# Shaping a minibinder for a CENP-V/GFA domain

The starting design is a 93-residue minibinder that settles into no reliable position on its target, a CENP-V/GFA domain-containing protein from Gammaproteobacteria. All structures and binding outcomes here are predictions, untested by experiment.

Target sequence: MPMKMHYKGACSCNHWQLEIKVDKPLSKFNPRVCDCDYCLSHPSRIISDPNMRIELVGAEVFISQTGDQLANFYYCNQCHDLLVVGCHLNGQLRGAVNSDLLHCSDQLDEPIQIQPKLLSSSEKLERWGSLWGVLHGVS

Starting binder: GYRLRVRVEIDDDYVKITIRVTGDDGRNKTLRLILRVSARRLLDPDAIGQLMSFARRFVERFERVHGVRNVSFDTERLDRLEDELRDLVRRLQ

Predicted structure:
Amino acid sequence: MPMKMHYKGACSCNHWQLEIKVDKPLSKFNPRVCDCDYCLSHPSRIISDPNMRIELVGAEVFISQTGDQLANFYYCNQCHDLLVVGCHLNGQLRGAVNSDLLHCSDQLDEPIQIQPKLLSSSEKLERWGSLWGVLHGVS
Amino acid sequence: GYRLRVRVEIDDDYVKITIRVTGDDGRNKTLRLILRVSARRLLDPDAIGQLMSFARRFVERFERVHGVRNVSFDTERLDRLEDELRDLVRRLQ
Repeated sequence: MPMKMHYKGACSCNHWQLEIKVDKPLSKFNPRVCDCDYCLSHPSRIISDPNMRIELVGAEVFISQTGDQLANFYYCNQCHDLLVVGCHLNGQLRGAVNSDLLHCSDQLDEPIQIQPKLLSSSEKLERWGSLWGVLHGVS
Repeated sequence: GYRLRVRVEIDDDYVKITIRVTGDDGRNKTLRLILRVSARRLLDPDAIGQLMSFARRFVERFERVHGVRNVSFDTERLDRLEDELRDLVRRLQ
């Protein structure tokens, strides 16, 4: 019987609330760390899973886009924490979570360094389609 | 060098600010920052300063990450954006 695990989080100012639903405990996730830095503060530890559902509740975001403009980085408009990274694929918003926002983020396994800038646009889209979950609450 | 462009759009109760930084040929390195802020949020006396601080840090970080020098030459446009926002708030009051 598959179990759904629910983990909650929030940005630093609590303006944005986050919930993820996953098929495995946080201890089975290795956060991805990118040293390509359009983020304002700290390297973000990103987690995703094709079976993950990501739900965000809040009002407004700031958005940045990379040079190929395929991925959107969503920030709280008040405290500026990175919330999620998302991409529109086949009419659906797919995404990955800044796991530092999760209340139980200390349960995560060791981070893994990645370099997504080495991938072509089509390679990025294929990778995200296989790795990212479904994202709700931003557009 | 790099070019910094700013667009401000007013949509119902929101102000949308798009900041774009592009390289000399427009293909090398780009940043697009979209700041959507409610008009009510802008009435907070610290809001414009905080928003501008975020935007300036973001542009500055782009410069550092991509090894770009003199993006700060375009700070005049960010100064004009700040003045424009403060004038907008004065008209709302």

Each candidate makes one change to the binder in the baseline, the best design so far.

## 1. H66Q

What does H66Q, in the binder's second helix, do to predicted affinity?

It leaves it about the same. Neither histidine nor glutamine gives a dependable pose, so there are no contacts to compare. The starting design remains the baseline.

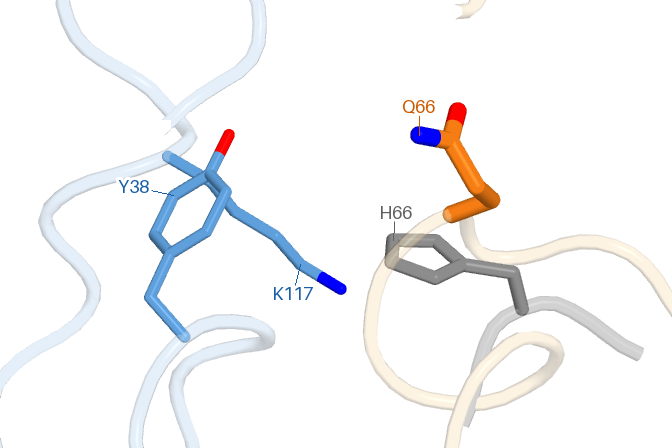
H66Q near target Y38 and K117, with the old side chain gray, the new one orange and target residues blue. Here and below, any dashes link polar atoms that lie close in one sampled model; a bond that most other predictions lack is treated as absent in the text.

## 2. Q50N

Does Q50N, also in the second helix, reduce predicted affinity?

No, it raises it greatly. The binder now takes a defined position, with N50 hydrogen-bonding to the target's H80 and the backbone of its Q78. Asparagine carries the same amide as glutamine on a chain one carbon shorter, which may place it at the right distance for this target loop. Q50N is carried forward.

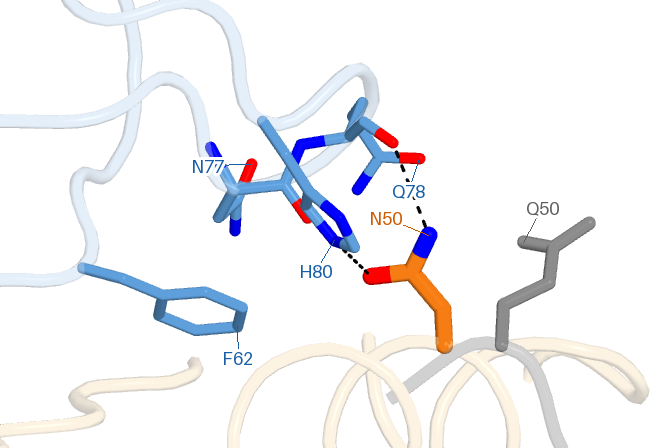
Q50N with target F62, N77, Q78 and H80.

## 3. R36V

Is R36V, in the binder's third strand, likely to hurt the interaction?

Yes, it is predicted to hurt badly. R36 only grazes target E60, V61 and F62, yet with valine the pose becomes uncertain. Attraction between arginine and the acidic E60 might matter, but such light contacts do not explain the loss. R36 stays.

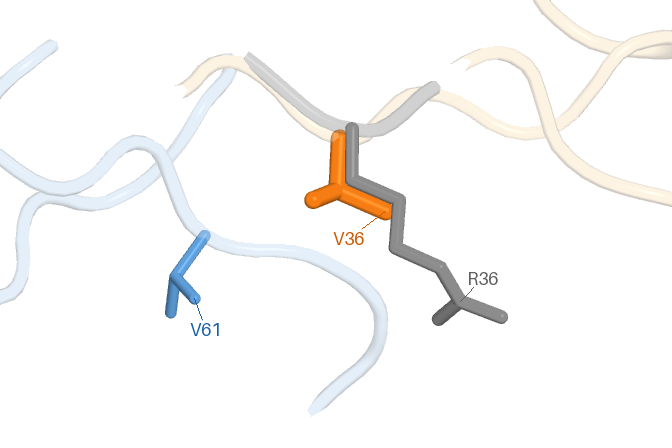
R36V, laid onto the earlier design's pose, with target V61.

## 4. L51I

Is L51I, in the second helix, modelled as better, worse or a tie?

Far worse. L51 rests against target F62, whereas the isoleucine variant finds no settled position. Both residues are hydrophobic and equal in size, but isoleucine branches nearer the backbone, which may suit the helix or the aromatic ring less well. L51 stays.

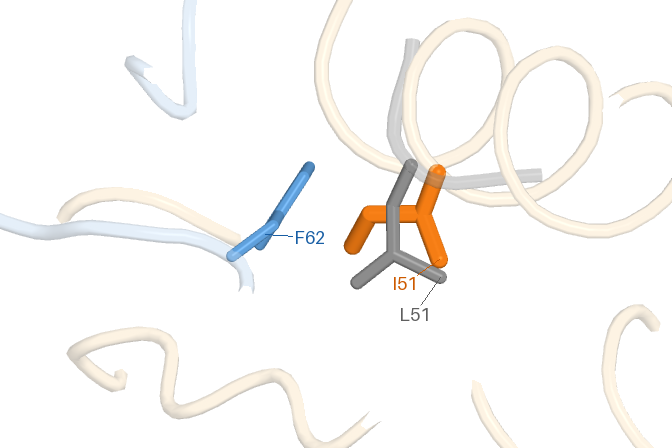
L51I, laid onto the earlier design's pose, with target F62.

## 5. R61A

Does R61A, further along that helix, lose or gain predicted affinity?

It gains. R61 merely brushes target S41, while A61 packs against target Y38. Removing a long, charged side chain may let the surfaces fit more closely.

Other contacts shift too. Binder Y14 meets target A59, binder L33 meets target F62, and binder R36 forms a backbone hydrogen bond with target V61, although binder L51 leaves F62. The baseline becomes Q50N+R61A.

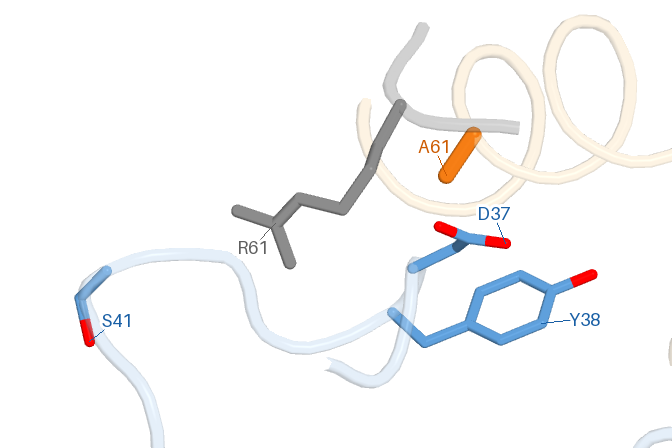
R61A with target D37, Y38 and S41.

## 6. F58Q

What happens to computed affinity with F58Q, in the second helix?

It rises. F58 lies against target L40, F62, S64 and Y75, and Q58 trades that packing for a hydrogen bond to S64. Binder V37 and L51 now pack on target F62, and binder R32 on target Q65, while the Y14, L33 and R36 contacts gained with R61A disappear.

A slimmer, polar side chain may both satisfy the serine hydroxyl and let the binder reseat around F62. The baseline becomes Q50N+F58Q+R61A.

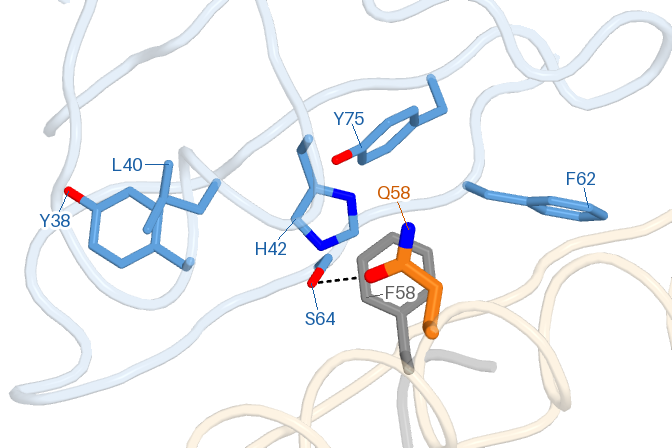
F58Q with target L40, F62, S64 and Y75.

## 7. V65S

Does V65S, late in the second helix, weaken predicted binding?

No, it stays about level. Serine lies against target D37 just as valine does. Binder Q58 adds packing and a hydrogen bond with target Y38, and the backbone of binder T30 bonds to target Q69, but these extras bring no clear benefit. V65 stays.

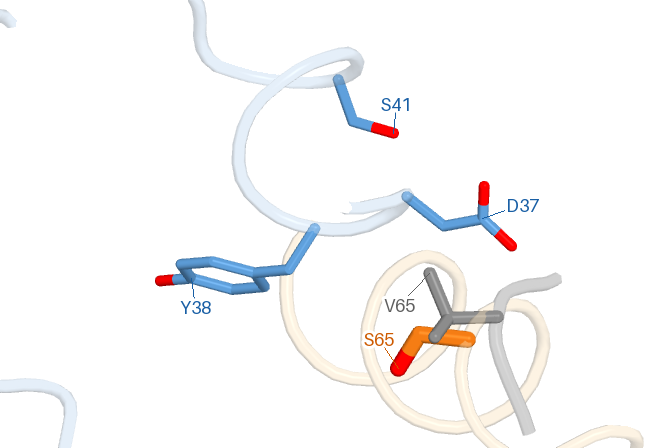
V65S with target D37, Y38 and S41.

## 8. R57T

Is R57T, in the same helix, expected to harm the interaction?

No, it probably changes little. R57 hydrogen-bonds to target H80, while the shorter threonine makes no lasting contact. That bond seems dispensable, perhaps because binder N50 and F54 also engage H80. The baseline keeps R57.

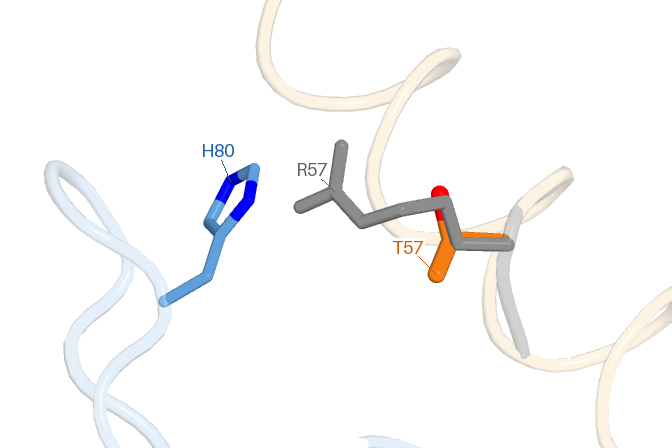
R57T with target H80.

## 9. S53A

Does S53A, another second-helix change, come out better, worse or tied in the prediction?

Roughly tied. Neither serine nor alanine touches the target consistently, and alanine's general preference for helices brings no evident advantage. S53 stays.

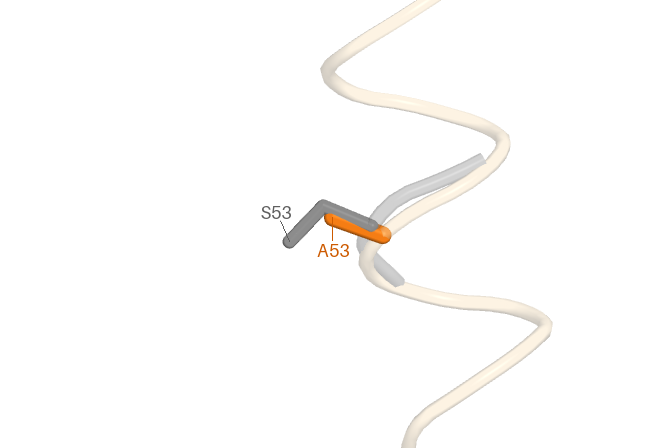
S53A, with no target residue close enough to be drawn.

## 10. A61V

Does A61V lose or gain predicted affinity relative to the baseline?

Neither, to any clear degree. In this baseline A61 only skims target S41. Valine packs against it, while binder R57 loses its hydrogen bond to target H80. The position appears to have room for a modestly larger nonpolar group. A61 stays.

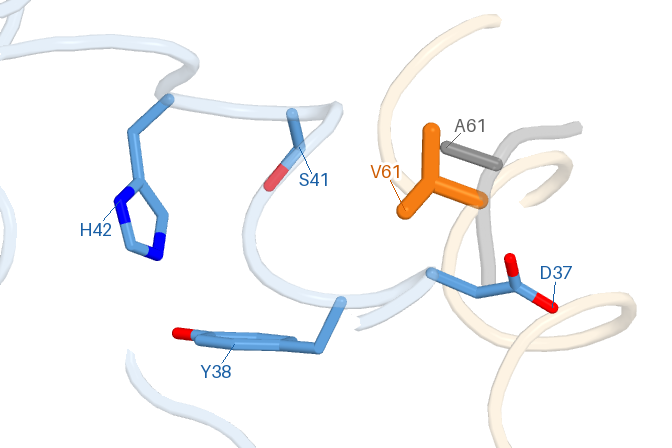
A61V with target D37, Y38, S41 and H42.

## 11. V65M

What does V65M do to modelled affinity?

Very little. Valine contacts target D37, whereas the longer methionine packs on target Y38. With serine also tolerated, this position seems undemanding about size and polarity. V65 stays.

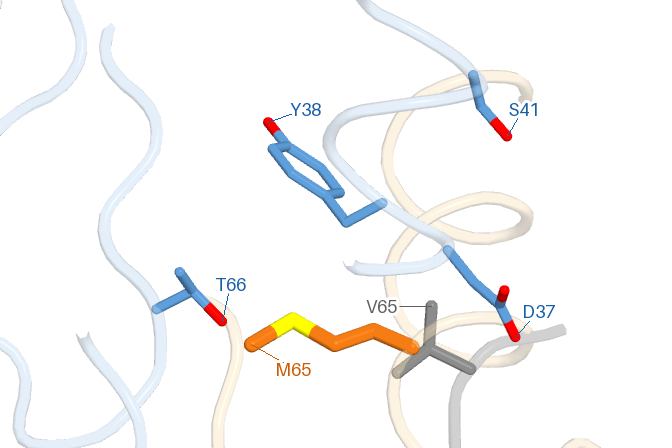
V65M with target D37, Y38, S41 and T66.

## 12. L51R

Does L51R reduce predicted affinity?

Yes, sharply. Arginine forms a salt bridge with target E60 and packs on target N77, but leucine's contact with target F62 is gone, as is that of binder V37. The charge pair apparently cannot replace well-fitted hydrophobic packing on the ring. L51 stays.

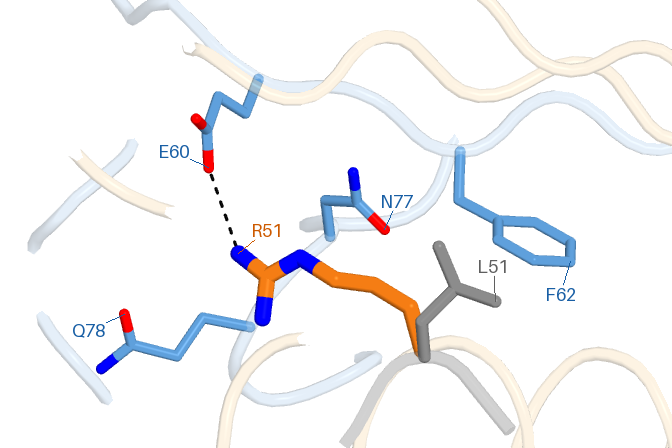
L51R with target E60, F62, N77 and Q78.

## 13. R41K

Is R41K, in the binder's first helix, likely to hurt the interaction?

No, the prediction is about the same. Arginine grazes target Q78, and lysine brushes target H15, E60 and Q78. The charge is preserved and the contacts stay light, consistent with a peripheral role. R41 stays.

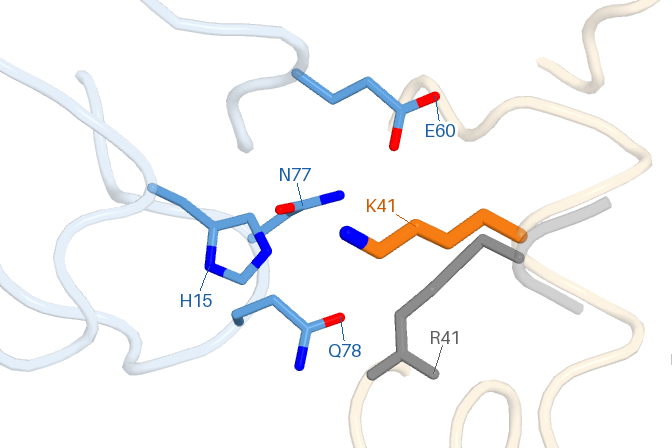
R41K with target H15, E60, N77 and Q78.

## 14. L51K

Is L51K predicted to be better, worse or a tie?

Much worse. Leucine's packing on target F62 gives way to an uncertain pose. Together with the isoleucine and arginine results, this suggests that both leucine's shape and its nonpolar character matter. L51 stays.

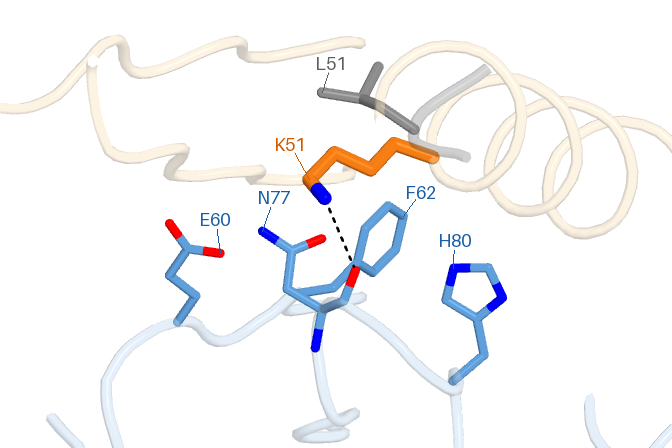
L51K with target E60, F62, N77 and H80.

## 15. F54L

Does F54L, in the middle of the second helix, lose or gain computed affinity?

It loses a great deal. F54 nestles against the rings of target F62, Y75 and H80, but with leucine the binder has no dependable placement. Leucine is still hydrophobic, so the missing ingredient is probably phenylalanine's broad, flat ring. F54 stays.

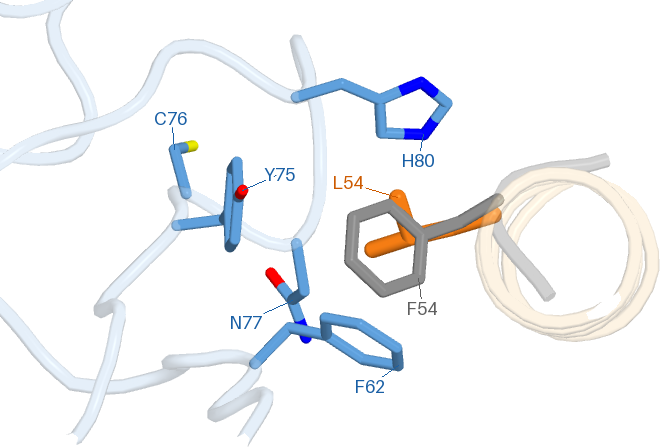
F54L with target F62, Y75 and H80.

## 16. F54T

What does F54T do to predicted affinity?

It lowers it steeply. Phenylalanine's packing on target F62, Y75 and H80 again gives way to an unresolved pose. Small, polar threonine, like leucine, presumably cannot span this aromatic cluster. F54 stays.

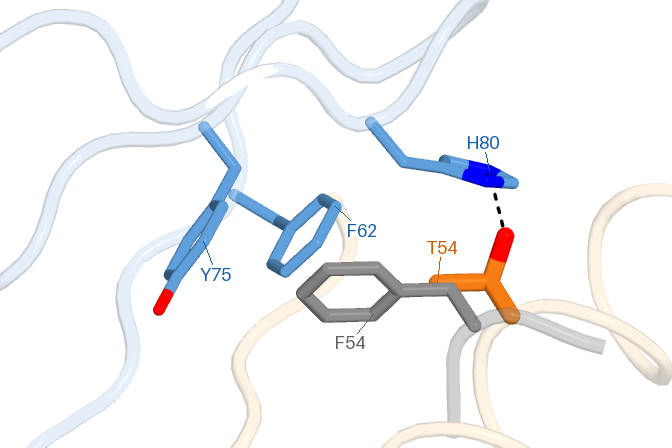
F54T with target F62, Y75 and H80.

## 17. R57N

Does R57N reduce modelled affinity?

No, it leaves it essentially as it is. Asparagine gives up arginine's hydrogen bond to target H80 and finds no regular partner. As with threonine, that bond appears optional. R57 stays.

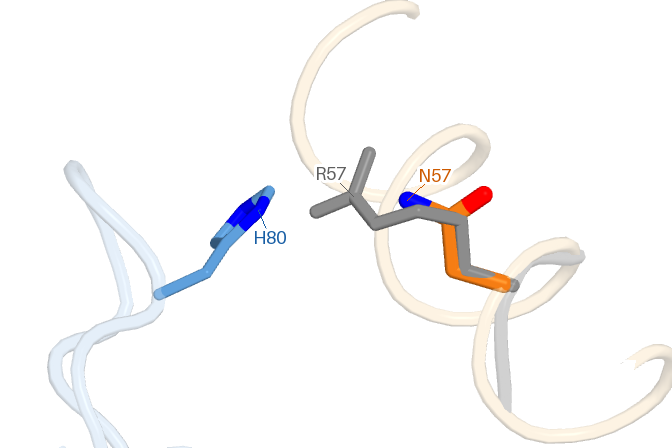
R57N with target H80.

## What this target wants from a binder

The best design overall is Q50N+F58Q+R61A. It has a well-defined modelled interface and is predicted to bind far better than the start.

Final binder: GYRLRVRVEIDDDYVKITIRVTGDDGRNKTLRLILRVSARRLLDPDAIGNLMSFARRQVEAFERVHGVRNVSFDTERLDRLEDELRDLVRRLQ

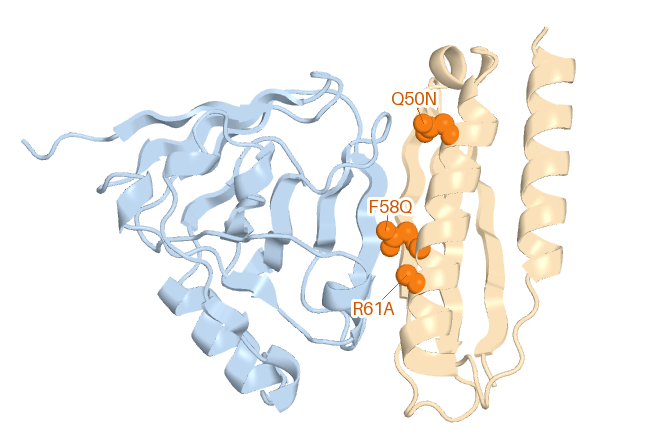
The final complex, with the target pale blue, the binder pale orange and the side chains changed from the start as orange spheres.

The predictions favor a binder that presents a strand and a helix together. Binder T30, R32 and I34, in and just before the third strand, form backbone hydrogen bonds with target G67, Q65 and I63, respectively. Binder L33 packs on target S64, while L35 and V37 cover target F62. These contacts appear in the model, but the binder residues making them are never varied.

On the second helix, the predictions favor an aromatic F54 against target F62, Y75 and H80, with leucine at 51 also on F62. Amides flank them: a short N50 bonds to target H80 and the Q78 backbone, and Q58 bonds to target S64. Position 61 does well with a small nonpolar residue, alanine or valine. Binder positions 41, 53, 57 and 65 tolerate the changes tried, while 66 is tested only before a pose emerges.

The predictions argue against isoleucine or a positive charge at 51, leucine or threonine at 54, and valine in place of R36. They also disfavor returning to glutamine at 50, phenylalanine at 58 or arginine at 61. An added salt bridge or hydrogen bond does not by itself improve predicted binding, and the packing around target F62 looks like the feature most worth protecting.